The site on this bacterial YCII-related domain-containing protein is a mostly helical surface where nonpolar side chains lie next to charged ones. The chemical problem for a 63-residue minibinder is to cover enough of that surface to hold on, when polar groups are costly to take out of water.

Target sequence: MTTLFAIHALDRDGALPVRLAHYDAHKAFLSDTSAHGVRIVMSGPLMSDDGEAMIGSLFLVEAPDRSHVEAFNRADPFHAAGIWRAVTITRFLRRQG

Starting binder: SMSDEEAEKEAEAVFSKYGINLKAATASAILYVARYFYKEGKKKGDPRQIAAMAYLLRKYGRQ

Modelled complex:
Amino acid sequence: MTTLFAIHALDRDGALPVRLAHYDAHKAFLSDTSAHGVRIVMSGPLMSDDGEAMIGSLFLVEAPDRSHVEAFNRADPFHAAGIWRAVTITRFLRRQG
Amino acid sequence: SMSDEEAEKEAEAVFSKYGINLKAATASAILYVARYFYKEGKKKGDPRQIAAMAYLLRKYGRQ
């Protein structure tokens, strides 16, 4: 049985142009997660209600434990770019989907 | 009207306000950010920002 974790990250005010500037590096990072022992089940930006602005990031990942997920999150170019004001990592039990 | 040199300097200033180094950025990053600031310039009525971002979109775009 693999362990799932939800990563919920909210952008700081004014982060959107910085997020856009690092978007390709972020995509490249996500294309090969095996180095961190993490498999991405799904990920994408959190959006404003009108659908016009990216306001955060959401990941559902498989990993051996929380420390692998923490290392994966710290290695993301978005972390180094300082776009997230709040990151929460929570163990998730899949019931549906 | 804004010369290419003036447009480049204005674009660098807008990018640097957010800690984005235009000279080091990839073409793809420049295009993403320029589209954002073009829309922002239109919303706030900033013709210098609009012209500077249009210059970047022409310089780095294939459209």
């Amino acid at each position: 049985m693999t362990t799932l974790f939800a990563i919920h990250a909210l952008d700081r005010d004014g982060a959107l142009p910085v997020r856009l500037a690092h978007y390709d590096a972020h995509k490249a990072f996500l294309s090969d997660t095996s180095a961190h022992g993490v498999r991405i089940v799904m990920s994408g930006p959190l959006m404003s209600d009108d659908g016009e602005a990216m306001i955060g990031s959401l990941f559902l990942v498989e990993a051996p434990d929380r420390s692998h997920v923490e290392a994966f999150n710290r290695a993301d170019p978005f972390h180094a770019a300082g776009i997230w004001r709040a990151v929460t990592i929570t163990r998730f039990l899949r019931r549906q989907g | 009207s804004m010369s290419d040199e003036e447009a480049e300097k204005e674009a660098e200033a807008v990018f640097s306000k957010y800690g984005i180094n235009l000279k080091a950025a990839t073409a793809s990053a420049i295009l993403y950010v320029a589209r954002y600031f073009y829309k922002e310039g239109k919303k706030k009525g900033d013709p210098r920002q609009i012209a500077a971002m249009a210059y970047l979109l022409r310089k780095y775009g294939r459209q």

Every structure and binding outcome here is computed, and none is measured. Mutations are always in the binder, and each round begins from the running best, at first the starting design.

## Round 1: Y18S, Y36M

Binder Tyr18, in helix 1, rests on target Pro17, while Tyr36, in helix 2, covers target Leu16, Pro17 and Leu20. With Y18S and Y36M, predicted binding worsens sharply. The variant has no reliable placement on the target, perhaps because two rings around the proline disappear together. The starting design stays.

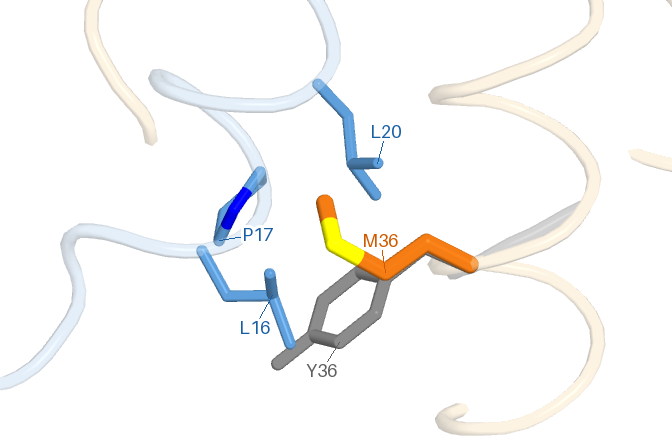
Y36M laid onto the earlier pose, with the old side chain gray, the new one orange and target Leu16, Pro17 and Leu20 blue. The close-ups each come from a single predicted structure, whose polar contacts are dashed; the text counts only contacts that most of the models share.

## Round 2: V33F, F37E

In helix 2, Val33 meets target Leu20 and Ala21, and Phe37 meets target Pro17. Per the model, V33F with F37E probably impairs recognition severely. No convincing complex forms. Phenylalanine may crowd the space that valine fills, and glutamate may bring an unpaired charge against the proline. Both are dropped.

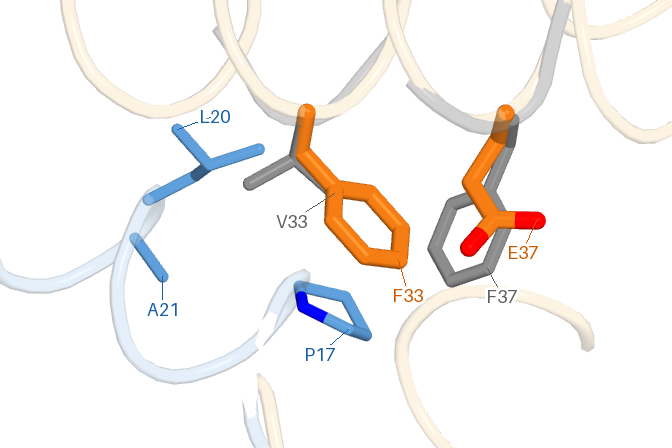
V33F and F37E on the earlier pose, beside target Pro17, Leu20 and Ala21.

## Round 3: Y18F, I20L, S28A

Tyr18 touches target Pro17, the loop residue Ile20 spans target Pro17, Val18 and Ala21, and Ser28 in helix 2 hydrogen-bonds to target Asp24. The Y18F, I20L, S28A variant shows greatly reduced predicted binding and is set aside. Its pose is uncertain. These conservative changes remove two hydroxyls and shift a branch point, so lost hydrogen bonding or altered fit could be responsible.

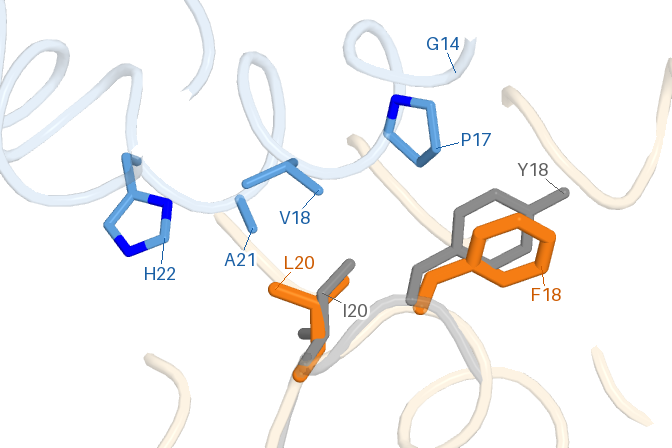
I20L and Y18F on the earlier pose, near target Pro17, Val18 and Ala21.

## Round 4: I30M, A54E, R62K

Ile30 in helix 2 and Ala54 and Arg62 in helix 3 have no lasting contact with the target. Carrying I30M, A54E and R62K, the binder is expected to bind far less readily, and the running best stands. The replacements make no steady contact either, so the contacts do not explain the loss.

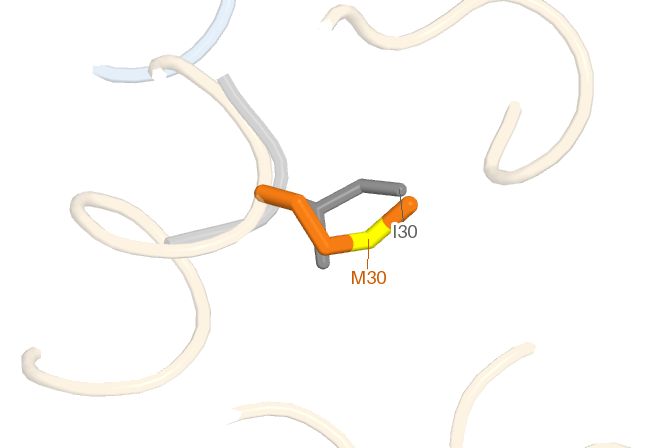
I30M, with no target residue close enough to draw.

## Round 5: Y18F, A29P, F37I

Tyr18 and Phe37 both lean on target Pro17, and Ala29 in helix 2 sits against target Ala21. For Y18F, A29P and F37I, the computed consequence is much worse binding. The binder finds no dependable pose. Proline lacks a backbone amide hydrogen and may disturb helix 2, though either other mutation could contribute. None is kept.

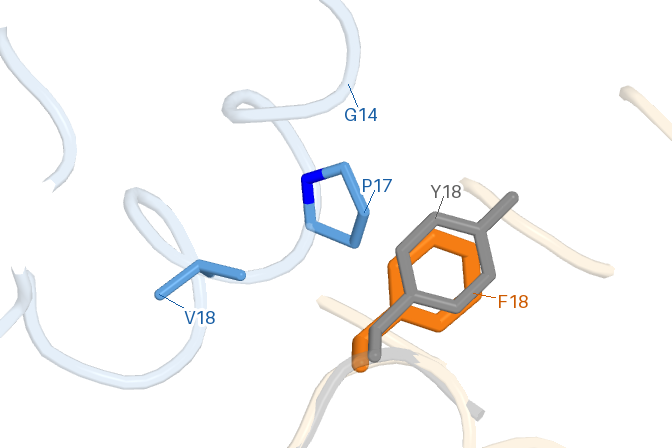
Y18F on the earlier pose, with target Gly14, Pro17 and Val18.

## Round 6: S28M, F37H

Ser28 supplies a hydrogen bond to target Asp24, and Phe37 a nonpolar contact with target Pro17. The model suggests that S28M with F37H strongly impairs recognition. It cannot place the variant with confidence. Methionine has no hydroxyl and histidine is more polar than phenylalanine, so both ends of the interface may suffer. The running best is unchanged.

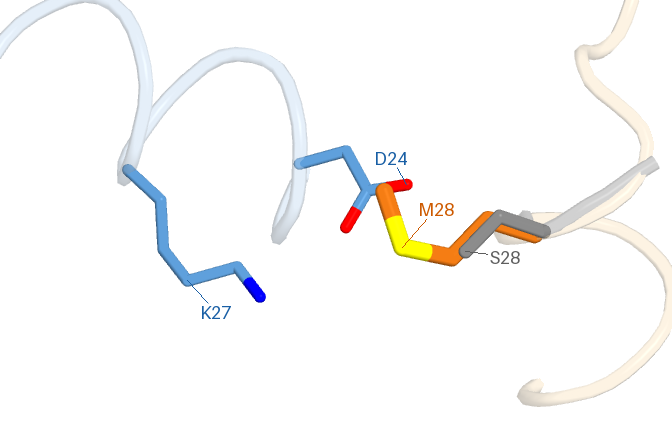
S28M on the earlier pose, near target Asp24 and Lys27.

## Round 7: S28Q, Y32I, F37L

Along helix 2, Ser28 bonds to target Asp24, Tyr32 lies on target Leu20 and Tyr23, and Phe37 touches target Pro17. The S28Q, Y32I, F37L variant shows far weaker modelled binding and is discarded. No clear docking emerges. The shorter aliphatic side chains may fail to reach surfaces that the two rings cover.

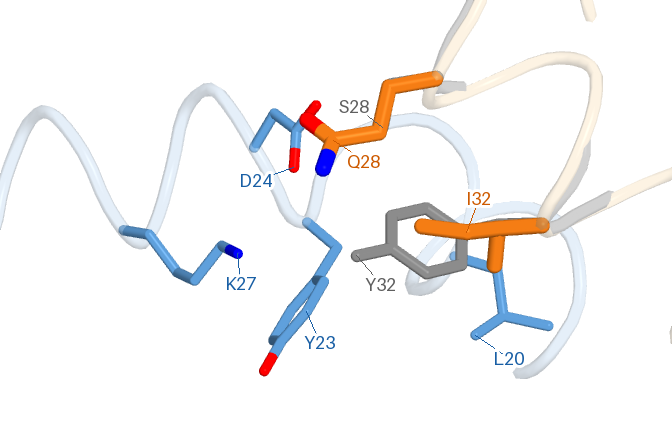
Y32I and S28Q on the earlier pose, with target Leu20, Tyr23, Asp24 and Lys27.

## Round 8: I20R, A29E

Ile20 covers target Pro17, Val18 and Ala21, sharing the last with binder Ala29. Given I20R and A29E, the binder is predicted to engage much less readily. Its position is unresolved, plausibly because two charged groups now face a nonpolar patch that cannot replace their water. Neither mutation goes forward.

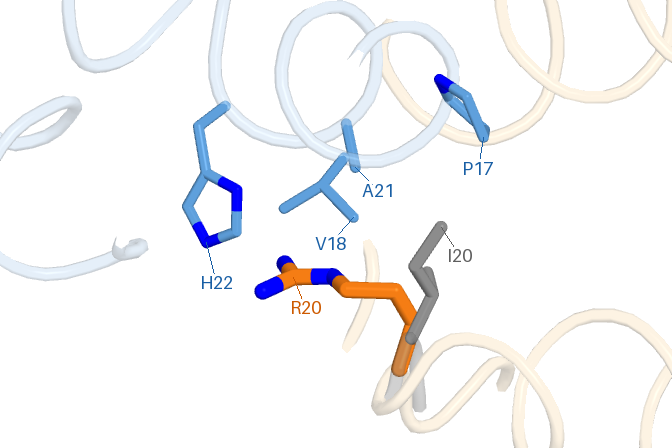
I20R on the earlier pose, beside target Pro17, Val18, Ala21 and His22.

## Round 9: Y18M, I20W, Y36E

Tyr18, Ile20 and Tyr36 converge on target Pro17 from helix 1, the loop and helix 2. Under Y18M, I20W and Y36E, predicted binding falls steeply, and the starting design remains. There is no trustworthy pose to inspect. Extra bulk in the loop and a charge in place of a ring may both disrupt the cluster around the proline.

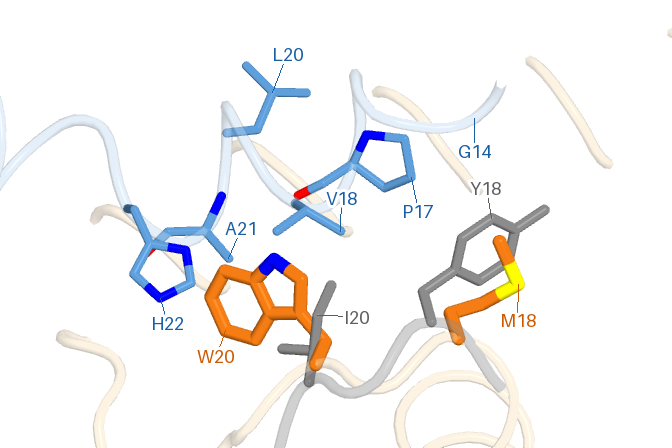
I20W and Y18M on the earlier pose, near target Pro17, Val18, Leu20 and Ala21.

## Round 10: Y32R, Y36H

Tyr32 lies against target Leu20 and Tyr23, and Tyr36, a turn along, against target Leu16, Pro17 and Leu20. Per the model, Y32R with Y36H probably enhances recognition, and this variant becomes the running best.

Arg32 keeps both packing partners, adding a salt bridge to target Asp24 and a hydrogen bond to the backbone of target Leu20. His36 retains the tyrosine's contacts, and binder Tyr18 now also reaches target Gly14. Arginine seems suited to this boundary, with a hydrocarbon stem for the nonpolar surface and a positive tip for the acid, but its effect is not separated from that of histidine.

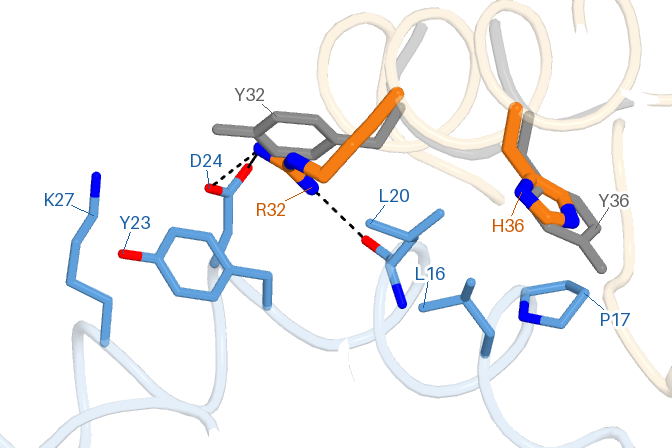
Y32R and Y36H with target Leu16, Pro17, Leu20, Tyr23, Asp24 and Lys27.

## Round 11: I20T, A29G, R32P

In the running best, Ile20 touches target Pro17 and Ala21, Ala29 touches target Ala21, and Arg32 engages target Leu20, Tyr23 and Asp24. The I20T, A29G, R32P variant shows drastically reduced computed binding and is dropped. Its placement is unreliable. Proline cannot form the salt bridge, and glycine and proline together probably destabilize helix 2.

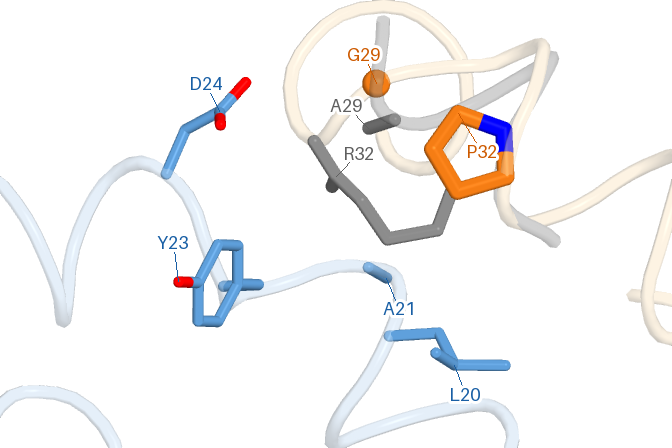
R32P and A29G on the earlier pose, with target Leu20, Ala21, Tyr23 and Asp24.

## Round 12: A25L, A29N, H36Y

Ala25 in the loop has no steady partner, Ala29 meets target Ala21, and His36 covers target Leu16, Pro17 and Leu20. With A25L, A29N and H36Y, the binder is expected to bind more readily. All three join Arg32 in the running best.

Leu25 reaches target Ala21. Asn29 nestles against target Ala21 and Asp24 and hydrogen-bonds to the backbone there, while the restored Tyr36 keeps the histidine's partners. Elsewhere, binder Thr26 gains a hydrogen bond to target Asp24, and Ile20 regains target Val18. Arg32 loses its backbone bond and sits near the like charge of target Lys27. The broader grip around the loop plausibly outweighs those costs, although no mutation is tested alone.

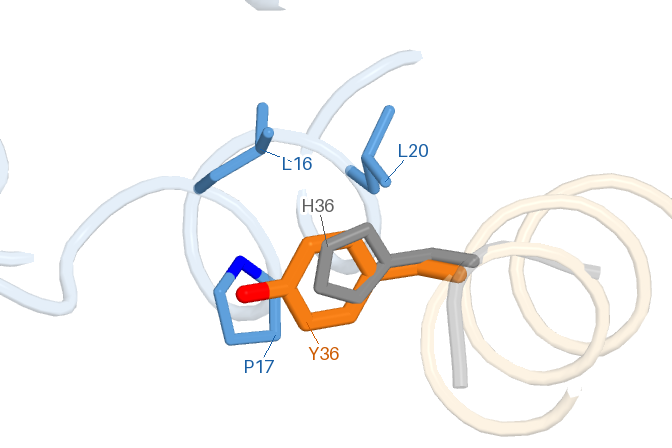
H36Y against target Leu16, Pro17 and Leu20.

## Round 13: I20W, S28K, V33W

Ile20 spans target Pro17, Val18 and Ala21, Val33 meets target Leu20 and Ala21, and Ser28 now only grazes target Asp24. The predicted consequence of I20W, S28K and V33W is much poorer binding, so none is retained. No well-defined complex appears. Two tryptophans may overfill the contact, and the lysine could be repelled by target Lys27.

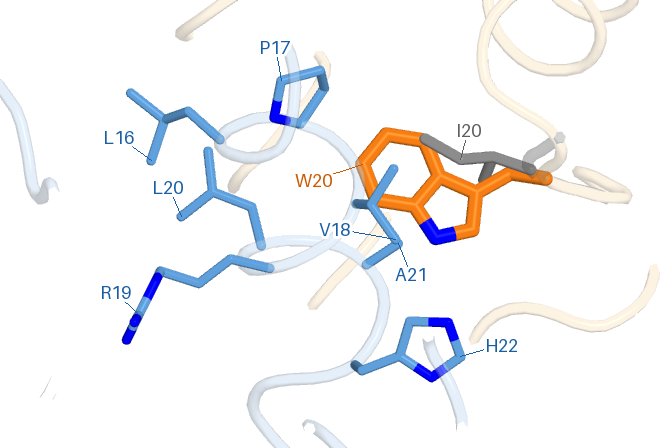
I20W on the earlier pose, along target residues Leu16 through His22.

## Round 14: Y18P, I20V, R32K

Tyr18 and Ile20 share target Pro17, while Arg32 lies over target Leu20 and Tyr23 and pairs with target Asp24. According to the model, Y18P, I20V and R32K probably impair recognition greatly. The running best holds.

Lys32 preserves the packing and salt bridge, and Pro18 still touches target Pro17. Val20 keeps target Val18 and Ala21 but loses the proline. That gap, or strain from a proline in helix 1, may account for the decline; keeping the salt bridge is evidently not enough.

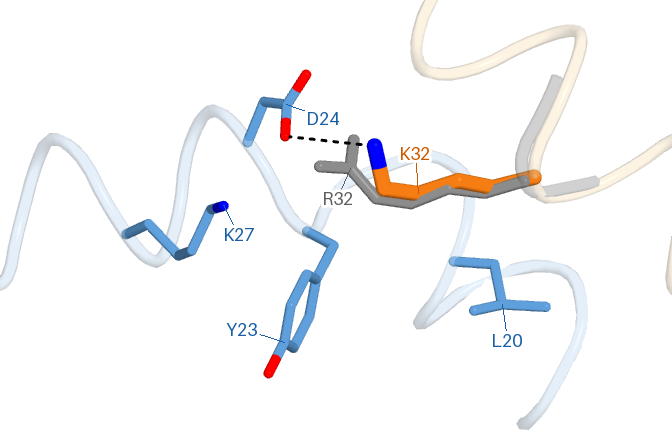
R32K with target Leu20, Tyr23, Asp24 and Lys27.

## Round 15: K9R, K17E, N29D

Binder Lys9 and Lys17 in helix 1 have no persistent target contacts, whereas Asn29 bonds to the target backbone at Ala21 and Asp24. The K9R, K17E, N29D variant shows far lower predicted binding and is not adopted. The pose changes, and Asp29 rests on target Leu20 without those bonds. A likely reason is that aspartate lacks asparagine's hydrogen-bond donor and brings negative charge near target Asp24, though the helix 1 changes may matter too.

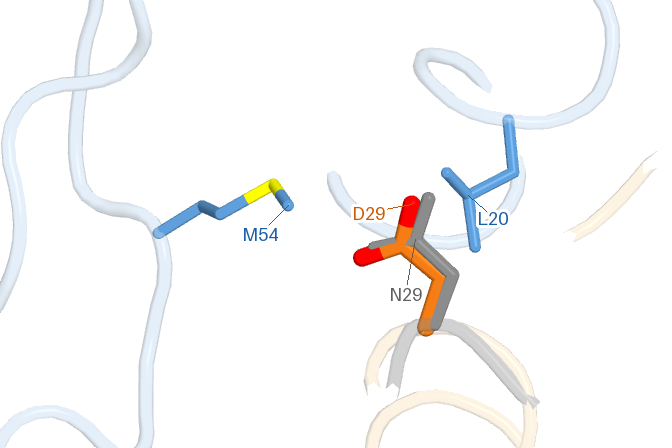
N29D with the old binder laid onto the new pose, near target Leu20 and Met54.

## Round 16: Y36Q, F37N

Tyr36 covers target Leu16, Pro17 and Leu20, and Phe37 adds a second ring against the proline. Bearing Y36Q and F37N, the binder is modelled to bind much less readily, and both are dropped. Gln36 keeps the two leucines but loses target Pro17, which Asn37 scarcely brushes. Polar amides appear to be poor substitutes for broad aromatic faces here.

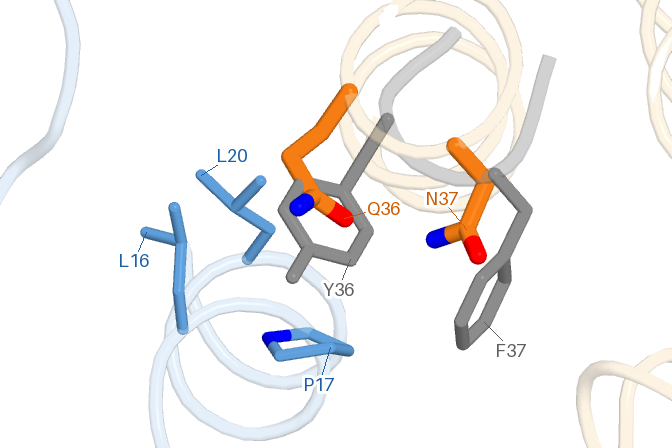
Y36Q and F37N beside target Leu16, Pro17 and Leu20.

## Round 17: S16G, N21E, I30V

Binder Ser16 in helix 1, Asn21 in the loop and Ile30 in helix 2 all lack steady target contacts. With S16G, N21E and I30V, predicted binding improves, and all three enter the running best. The new residues have no regular partners either, but binder Thr26 now packs against target Asp24 as well as bonding to it. A small adjustment of the loop is possible, though the contacts do not establish the cause.

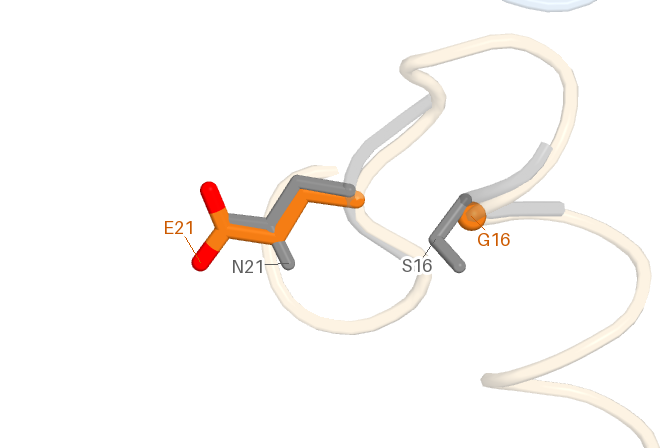
S16G and N21E, with no target residue close enough to draw.

## The overall best and what the target favors

The round 17 design is the overall best, with far better predicted binding than the start and a confidently modelled interface. It carries S16G, N21E, A25L, A29N, I30V and Y32R.

Final binder: SMSDEEAEKEAEAVFGKYGIELKALTASNVLRVARYFYKEGKKKGDPRQIAAMAYLLRKYGRQ

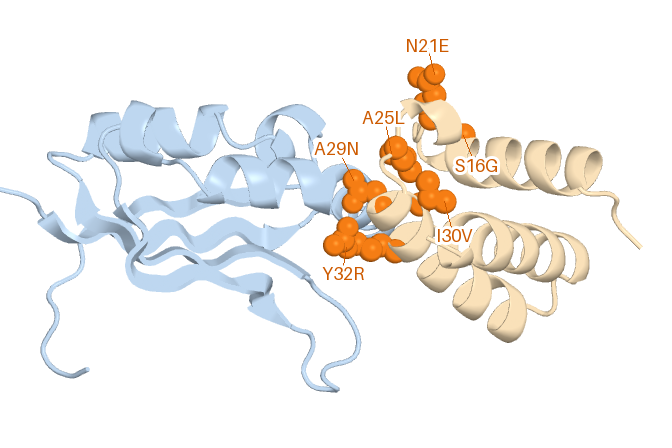
The final complex, with the target pale blue, the binder pale orange and side chains that differ from the start as orange spheres.

The predictions favor nonpolar cover for target Leu16, Pro17, Val18, Leu20 and Ala21. On the binder, that means rings at 18, 36 and 37, with tyrosine or histidine accommodated at 36, and medium aliphatic side chains in Ile20, Leu25 and Val33. Around target Asp24 they favor polar partners: the hydroxyl of Thr26, the amide of Asn29 against the target backbone, and Arg32, which combines packing with a salt bridge.

Because the mutations come in groups, preferences at single positions remain inferences, and even changes away from the interface can move predicted binding either way. Within those limits, the predictions favor avoiding charges against the nonpolar patch, large aromatics at binder positions 20 and 33, an acid at 29, prolines in the contacting helices, and loss of the rings that surround target Pro17.